Testing edits to a nanobody against RuvA, step by step

The target is the Holliday junction branch migration complex subunit RuvA from Candidatus Kaiserbacteria; the sequence shown may be one domain of it.

Target sequence: MIRLLEGTIYSTESDALVVVVGGVGYQVFTPHAGSFAVGSNVVLHTHHAVRETALDLFGFATVTELLLFELLLKVPKIGPRSALQVMTQASPQLLIDAISRGDAGYLQKLSGIGKKTCENIMTQLHGKLPPELEMAAIQTGAGGLTPAQADAIDALIALGYVPDAARSAVQTLTTETDELTTNQIVTLALKQIQ

Starting nanobody, numbered straight along the chain: QVQLQESGGGLVQAGGSLRLSCAASGTIYNINTMGWYRQAPGKERELVAGINYYGSTNYADSVKSRFTISRDNAKNTVYLQMNSLKPEDTAVYYCAAKLWNQASKDYWGQGTQVTVSS

Here is the predicted structure of the unmutated complex.
Amino acid sequence: MIRLLEGTIYSTESDALVVVVGGVGYQVFTPHAGSFAVGSNVVLHTHHAVRETALDLFGFATVTELLLFELLLKVPKIGPRSALQVMTQASPQLLIDAISRGDAGYLQKLSGIGKKTCENIMTQLHGKLPPELEMAAIQTGAGGLTPAQADAIDALIALGYVPDAARSAVQTLTTETDELTTNQIVTLALKQIQ
Amino acid sequence: QVQLQESGGGLVQAGGSLRLSCAASGTIYNINTMGWYRQAPGKERELVAGINYYGSTNYADSVKSRFTISRDNAKNTVYLQMNSLKPEDTAVYYCAAKLWNQASKDYWGQGTQVTVSS
Repeated sequence: MIRLLEGTIYSTESDALVVVVGGVGYQVFTPHAGSFAVGSNVVLHTHHAVRETALDLFGFATVTELLLFELLLKVPKIGPRSALQVMTQASPQLLIDAISRGDAGYLQKLSGIGKKTCENIMTQLHGKLPPELEMAAIQTGAGGLTPAQADAIDALIALGYVPDAARSAVQTLTTETDELTTNQIVTLALKQIQ
Repeated sequence: QVQLQESGGGLVQAGGSLRLSCAASGTIYNINTMGWYRQAPGKERELVAGINYYGSTNYADSVKSRFTISRDNAKNTVYLQMNSLKPEDTAVYYCAAKLWNQASKDYWGQGTQVTVSS
């Protein structure tokens, strides 16, 4: 059972990525696969759907999305392909918010998912979200980078530092950087890399 | 029902830098992809940089090493850091957003002028 893939995107299709790991290309069905850049690195949390004649791999950029996908599979008449379509039409934030409210009309209106499907989702999942999903919805975009921090990371990468090192150096600064210029943050980060 | 507001354009000398910002408002929890396009006089609108919800980025070849797109999901704002600017970068820059639902129309800002003088 494959639960994680880390690799390089070789190609994209409308509903799948081809991710190369160690010279092996995995087809991974992913919401909005076409929005991913070919040649970029990706880490996907995966679900292996086993059928009599097919072994399909479904992958998501976050653990939250994987958990949501697997919850959708518990809903009657929702198989893996239907769950992928639901997650293609509704963002993770919208799904969690709608399920927490128990509001099928809300989900239908904002996503365009069919009325009966929205009702089935609410019947099965309302009141049954794991606490970690509820916390994720409340913390909208928690832990994001400020514009100056993002610029500093990109400047370090442009100077030739490895992306992981650049990100780590900026994120581990003990000084509040909210009011610092990009150049000031780069200067501080370079001291830490040394 | 998404509104996009660009800022940060202006006049800069060649070799200089500018930073564009685009803030999204309205029904913003349903935005998947944001990006920047540009249109020089007499030319077609072209993609400059795009970023999806997860931070996956793509760039036009002409700007790859000089421009950086970033996204603050908490503020629903996308940024374009433009370094080592050249006169051929002179254009109107437009912010664009694609919603999560594939059947939805793209949203566009009004554009901001960037002029690079020699």

Every structure and every outcome below is computed, not measured, so real binding could turn out differently.

Step 1 makes two edits to the starting design, N30→P in CDR1 and W100→F in CDR3. N30's side chain hydrogen-bonds to the backbone of the target's L110. W100 lies against the target's H32, T88, Q89, A90, S91 and P92, and hydrogen-bonds to H32 and to the backbone of M87, T88 and A90. What happens to binding?
Prediction: the modelled interface deteriorates badly, and the starting design stays the incumbent. The model no longer finds a reliable placement for the binder. Phenylalanine is smaller than tryptophan and cannot hydrogen-bond through its side chain, which may contribute, but the two edits are not separated here.

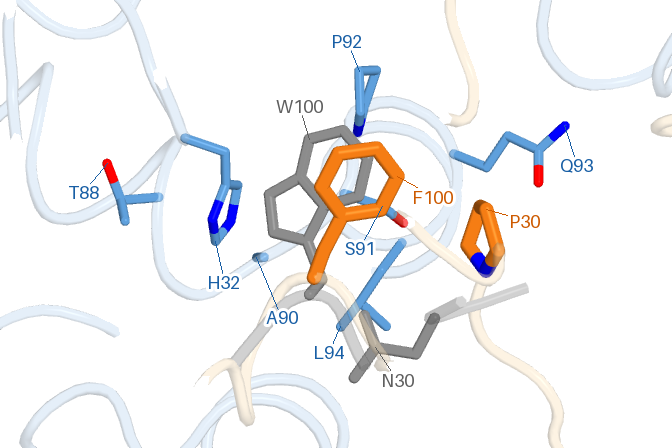
N30→P and W100→F laid onto the earlier pose, with old side chains gray, new ones orange and the target's H32, T88, A90, S91, P92, Q93 and L94 blue. Here and below, any dashes link polar atoms that lie close in one sampled model; the description keeps to bonds found in a majority of the models.

Step 2 pairs Y54→L in CDR2 with N101→Q in CDR3. Y54 rests on the target's F36, A61 and E65 and hydrogen-bonds to E65; N101 hydrogen-bonds to the backbone of S111. Can leucine and glutamine take over?
Prediction: binding is expected to weaken greatly, and the edits are dropped. Again no dependable placement emerges. Leucine is greasy enough for F36 but cannot hydrogen-bond to E65, a possible part of the loss. The share due to N101→Q is unknown.

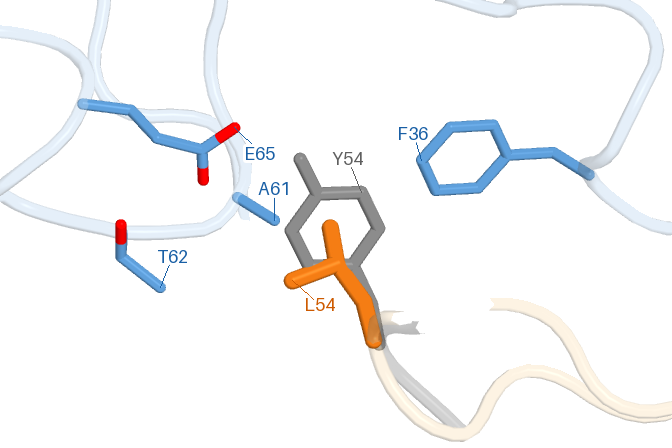
Y54→L laid onto the earlier pose, near the target's F36, A61, T62 and E65.

Step 3 returns to N30, this time with a single edit, N30→G. The asparagine's bond to the backbone of L110 must go. Does removing the side chain help or hurt?
Prediction: the design is predicted to bind more tightly, and N30→G is carried forward in a new incumbent. G30 itself only grazes the target's S91 and Q93. The binder settles differently: Y53 now meets E65, Y54 reaches F60 but gives up its bond to E65, and S56 gains a hydrogen bond to S40. Perhaps the smaller residue permits this resettling, though the contacts alone do not prove it.

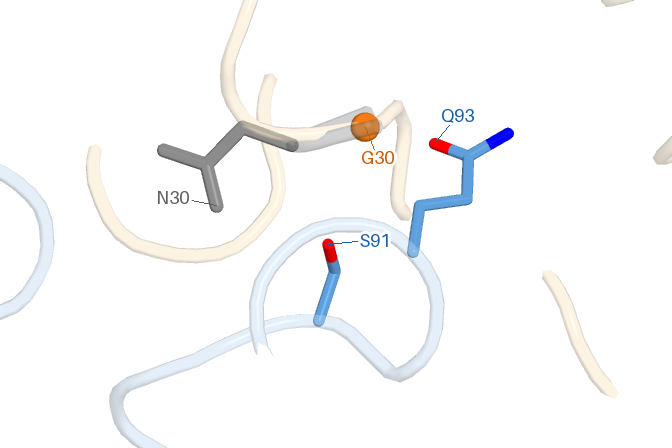
N30→G with the old binder laid onto the new pose, near the target's S91 and Q93.

Step 4 tries Y54→D on the incumbent. Here Y54 sits among the target's P31, F36, F60 and A61. How does an acid fare there?
Prediction: the modelled interface deteriorates severely, so the edit is rejected. The placement becomes unreliable. A small, charged side chain is probably a poor match for such a greasy patch.

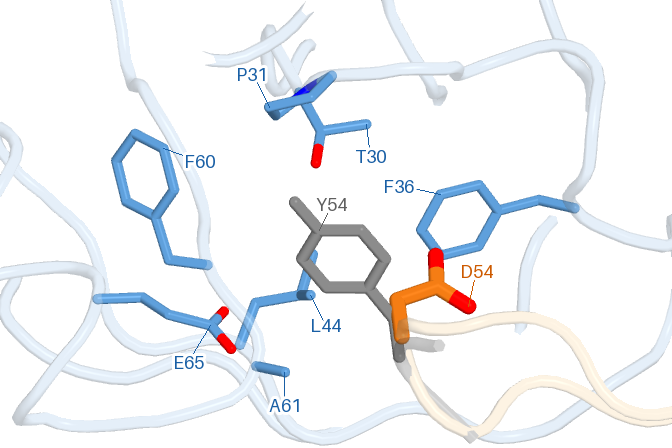
Y54→D laid onto the earlier pose, near the target's T30, P31, F36, L44, F60, A61 and E65.

Step 5 restores the asparagine with G30→N and adds K105→E in CDR3. G30 has only slight contact with S91 and Q93, and K105 has no lasting contact with the target. Is anything gained by going back?
Prediction: this variant is predicted to bind more weakly, and the incumbent keeps G30 and K105. N30 now lightly meets S91, L94 and L110, without its former bond to L110, while E105 still finds no partner. Y54 recovers its bond to E65, so the contacts do not explain the loss, and the edits cannot be told apart.

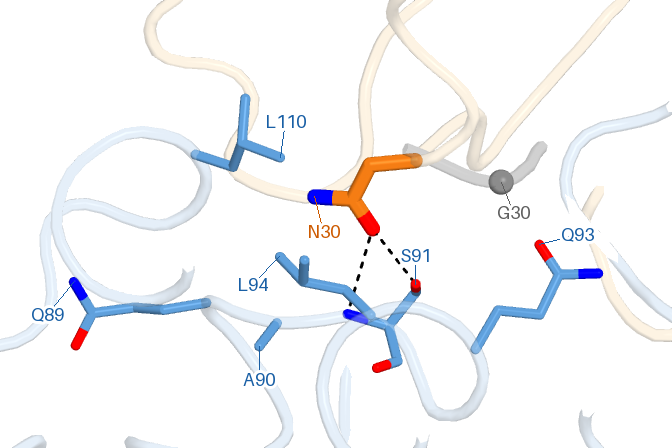
G30→N near the target's Q89, A90, S91, Q93, L94 and L110.

Step 6 makes the edit T27→A in CDR1. T27 makes only a fleeting contact with the target's Q171. Does trimming it matter?
Prediction: binding strength is expected to stay about the same, and the incumbent stands. A27 touches nothing steadily, which fits a position that contributed little to begin with.

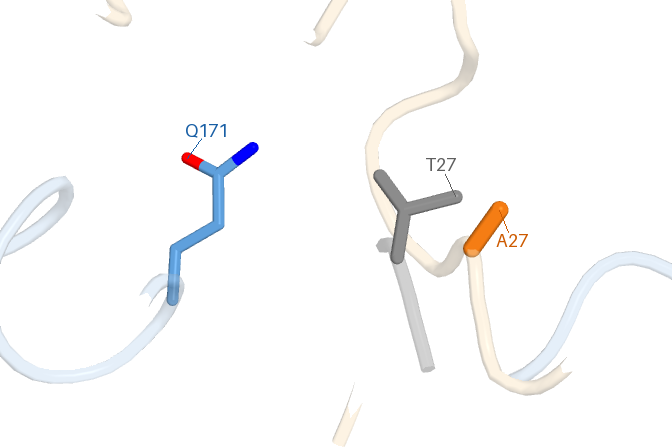
T27→A near the target's Q171.

Step 7 combines Y29→F in CDR1 with N58→K beside CDR2. Y29 lies on the target's L110 and its backbone hydrogen-bonds to S91; N58 rests on A37. Will these edits register?
Prediction: the interface is modelled as essentially unchanged, and neither edit is kept. F29 and K58 make the same contacts as the residues they replace. Phenylalanine keeps the aromatic ring that tyrosine offers L110, a likely reason for the small effect.

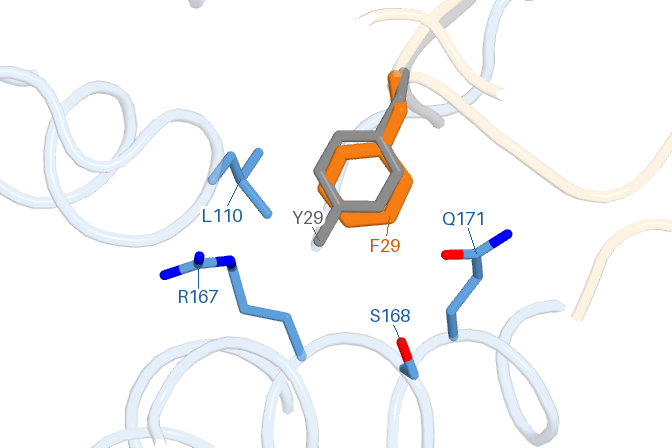
Y29→F near the target's L110, R167, S168 and Q171.

Step 8 edits both ends of CDR1, G26→T and N32→I. G26 has no settled contact, while N32 lies against the target's H32. Do the larger threonine and the greasier isoleucine help?
Prediction: the modelled interface improves, and both edits join the incumbent. T26 now touches the target's A142, and I32 still covers H32. Isoleucine may suit H32 better by offering more nonpolar surface, but the step does not show which edit matters.

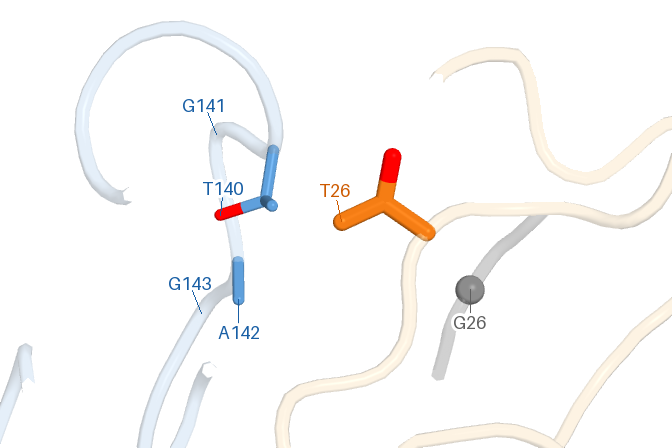
G26→T with the old binder laid onto the new pose, near the target's T140, G141, A142 and G143.

Step 9 puts an acid in CDR2 with S56→D. S56 touches the target's F36 and hydrogen-bonds to S40 and to the backbone of A37. Is aspartate, also able to hydrogen-bond, a fair substitute?
Prediction: binding is predicted to weaken sharply, and S56 stays. D56 keeps only a faint contact with F36 and loses both hydrogen bonds. The binder moves, and Y29 loses its backbone bond to S91. A negative charge beside greasy F36 is a plausible cause.

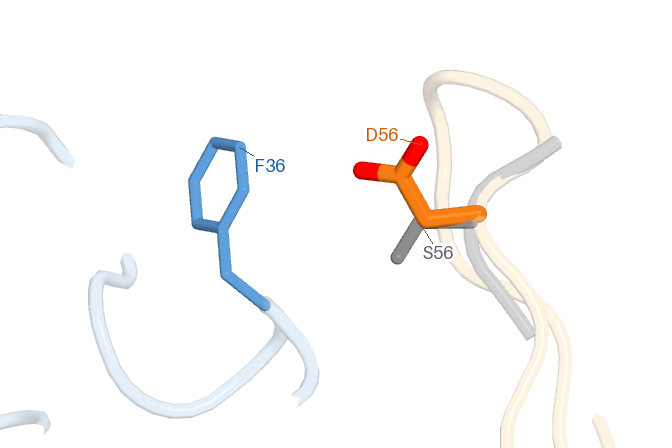
S56→D with the old binder laid onto the new pose, near the target's F36.

Step 10 makes three edits, I28→S in CDR1 with Q102→H and K105→S in CDR3. I28 touches the target's L94, D97, A142 and G143, and its backbone hydrogen-bonds to S91. Q102 lightly meets S168 and Q171, and K105 lightly meets T172. What does the trio do?
Prediction: the variant is predicted to bind more weakly and is set aside. S28 has only loose contacts with S91, L94, Y106 and L110, and the two CDR3 replacements touch nothing steadily. Serine's smaller, more polar side chain may offer L94 less, but the edits are not isolated.

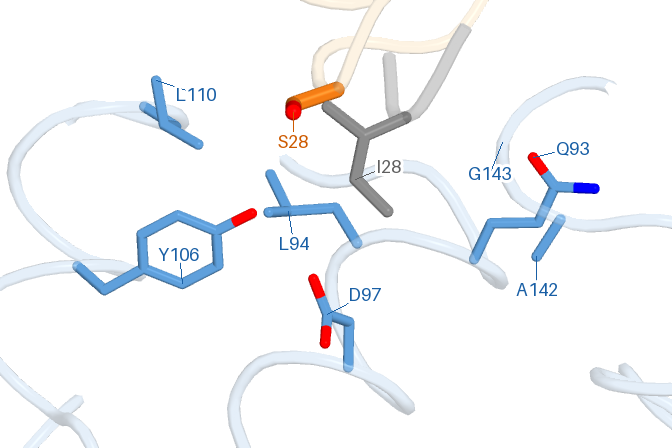
I28→S near the target's Q93, L94, D97, Y106, L110, A142 and G143.

Step 11 joins Y53→L in CDR2 to A103→P in CDR3. Y53 rests on the target's A61 and E65 and hydrogen-bonds to E65; A103 has no settled contact. Can leucine stand in for this tyrosine?
Prediction: the modelled interface deteriorates, and the incumbent remains. L53 loses its hold on the target, and P103 gains none. Leucine lacks the hydroxyl needed to bond with E65, a likely factor, although A103→P may also play a part.

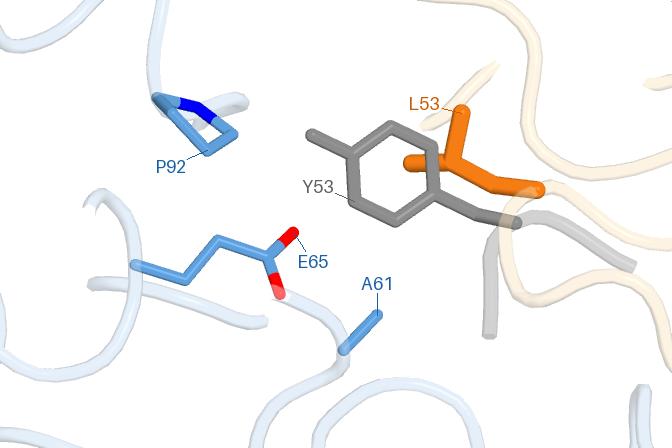
Y53→L near the target's A61, E65 and P92.

Step 12 edits I28→T and Y29→I in CDR1 and T57→V in CDR2. I28 has the contacts described in step 10. Y29 touches L110 and Q171, hydrogen-bonds to Q171, and bonds through its backbone to S91. T57 only skims A37 and S40. Is this trio a gain or a loss?
Prediction: the design is predicted to bind more tightly, and all three edits are carried forward. T28 touches the target only lightly, V57 skims A37, and I29 keeps L110 and the backbone bond to S91. Elsewhere, Y54 regains its hydrogen bond to E65 while Y53 gives up its own. No single edit can be credited.

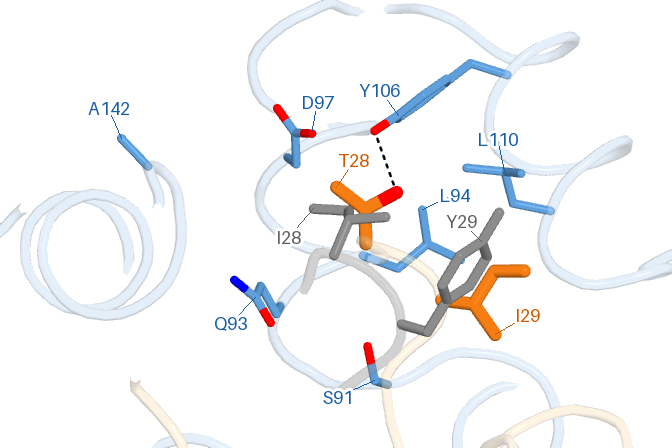
I28→T and Y29→I near the target's S91, Q93, L94, D97, Y106, L110 and A142.

Step 13 isolates the CDR3 tryptophan with W100→A. W100 covers the target's H32, A90, S91 and P92, and hydrogen-bonds to H32 and to the backbone of M87 and A90. How much rests on it?
Prediction: binding is predicted to weaken drastically, so W100 stays. A100 makes only slight contact with H32 and T88, and Y54 loses E65 as the binder shifts. Alanine is simply too small to replace the broad aromatic surface, a reasonable reading of the loss.

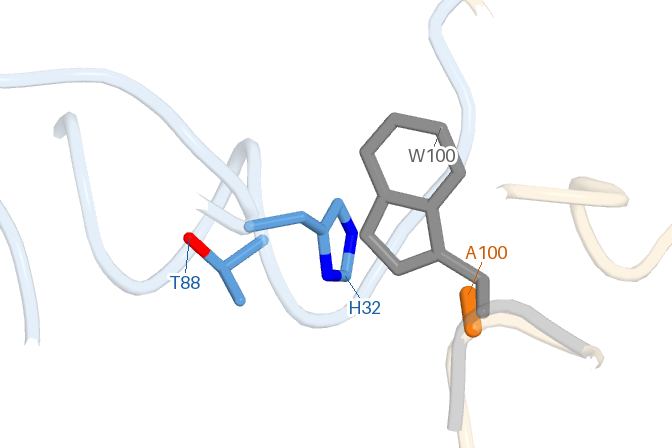
W100→A with the old binder laid onto the new pose, near the target's H32 and T88.

Step 14 brings T28→V in CDR1, N58→Q and A103→Q. T28 loosely meets S91, L94, D97, Y106 and L110; N58 skims A37 and A103 skims H32. Do these edits firm things up?
Prediction: the variant is expected to bind more weakly, and none of the three is kept. V28 actually gains firmer contact with L94 and D97 and a backbone bond to S91, and Q58 rests on A37. However, I29 loses L110 and W100 loses its bond to A90. Which edit is responsible remains unclear.

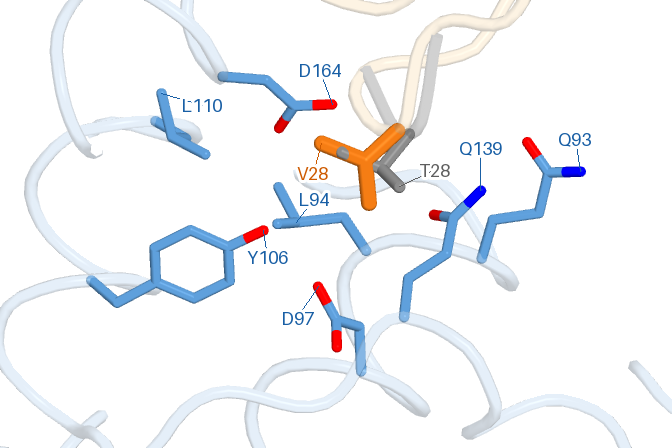
T28→V with the old binder laid onto the new pose, near the target's Q93, L94, D97, Y106, L110, Q139 and D164.

Step 15 edits two large aromatics together, Y54→F and W100→M. Y54 touches F36, A61, T62 and E65 and hydrogen-bonds to E65; W100 has the contacts listed in step 13. Are these milder replacements tolerated?
Prediction: the modelled interface deteriorates greatly, and the incumbent holds. No trustworthy placement is found. F54 cannot hydrogen-bond to E65 and methionine is not aromatic, so either change could hurt.

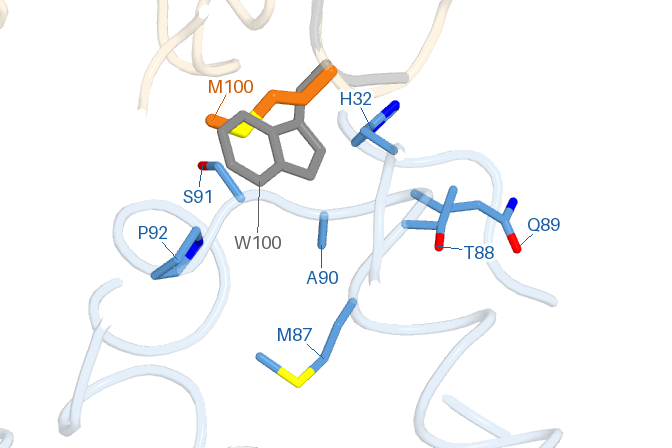
W100→M laid onto the earlier pose, near the target's H32, M87, T88, Q89, A90, S91 and P92.

Step 16 makes the edits I29→D, Y54→W and S56→E. I29 touches L110 and bonds through its backbone to S91. Y54 and S56 hold the E65 and F36 side of the site, with S56 also bonded to S40 and the backbone of A37. What is the net effect?
Prediction: binding is predicted to weaken very markedly, and all three edits are discarded. Yet W54 keeps nearly all of Y54's contacts, E56 keeps all of S56's, and D29 adds side-chain bonds to S91 while losing L110. Two new negative charges near greasy residues may be the cost, but the contacts do not settle it.

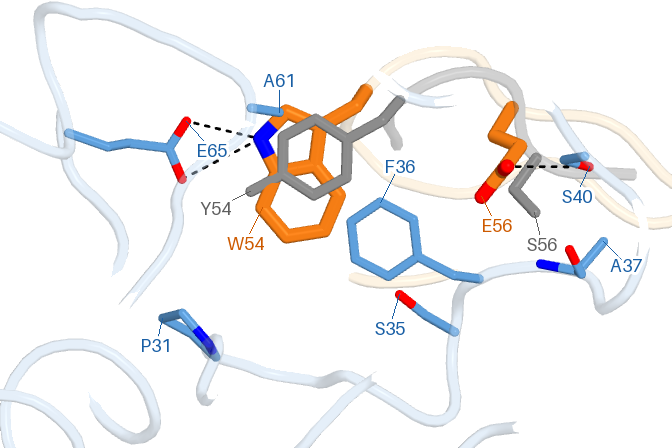
Y54→W and S56→E near the target's P31, S35, F36, A37, S40, A61 and E65.

Step 17 puts histidine at both aromatic positions, Y54→H and W100→H. The old residues make the same contacts as in step 15. Is a smaller, more polar ring enough?
Prediction: the variant is predicted to bind far more weakly, and the incumbent is unchanged. The model cannot place it with confidence. Histidine offers less nonpolar surface than either residue it replaces, a likely handicap, though the two edits are not separated.

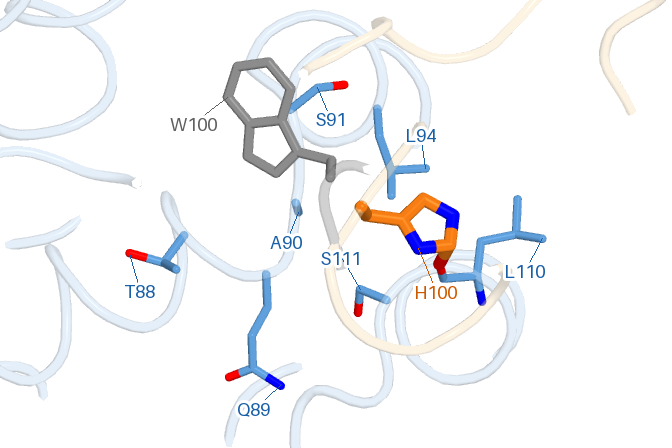
W100→H near the target's T88, Q89, A90, S91, L94, L110 and S111.

Step 18 trims one CDR1 side chain with I32→V. I32 lies against the target's H32. Does losing one carbon matter?
Prediction: the modelled interface deteriorates, and I32 is retained. V32 still touches H32, and T28 even gains a backbone bond to S91. Valine's slightly smaller side chain may cover H32 less fully, though the contacts show no clear loss.

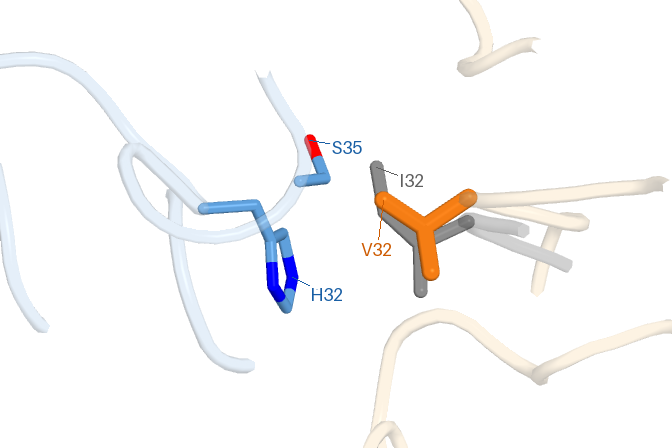
I32→V near the target's H32 and S35.

The best design overall is therefore the incumbent from step 12, predicted to bind far more tightly than the start. It carries G26→T, I28→T, Y29→I, N30→G, N32→I and T57→V.

Final sequence: QVQLQESGGGLVQAGGSLRLSCAASTTTIGIITMGWYRQAPGKERELVAGINYYGSVNYADSVKSRFTISRDNAKNTVYLQMNSLKPEDTAVYYCAAKLWNQASKDYWGQGTQVTVSS

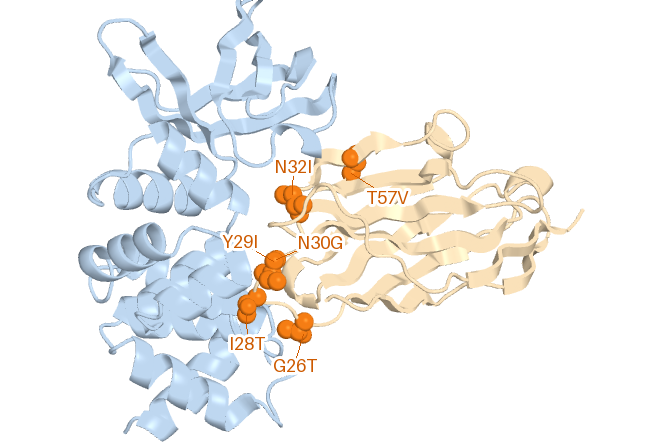
The whole final complex, with the target pale blue, the binder pale orange, and side chains that differ from the start shown as orange spheres.

What does this target want from a binder? The predictions favor a large aromatic anchor at W100, set against H32, A90, S91 and P92; alanine alone is very costly there, and phenylalanine, methionine and histidine all appear in poor combinations. They also favor tyrosine at position 54, which pairs a ring for F36 and A61 with a hydrogen bond to E65. Aspartate alone fails there, and no combination containing another replacement does well. At position 56, a small, uncharged serine looks best near F36, A37 and S40, and acids are best avoided. In CDR1, glycine is favored at position 30 and isoleucine over valine against H32, while a nonpolar residue at position 29 seems to suit L110. Threonine at 28 is less certain, because every edit there came with others. N52, bonded to S35, was never varied, and N101, bonded to the backbone of L110, was changed only alongside Y54, so keeping both is a cautious choice rather than a tested rule.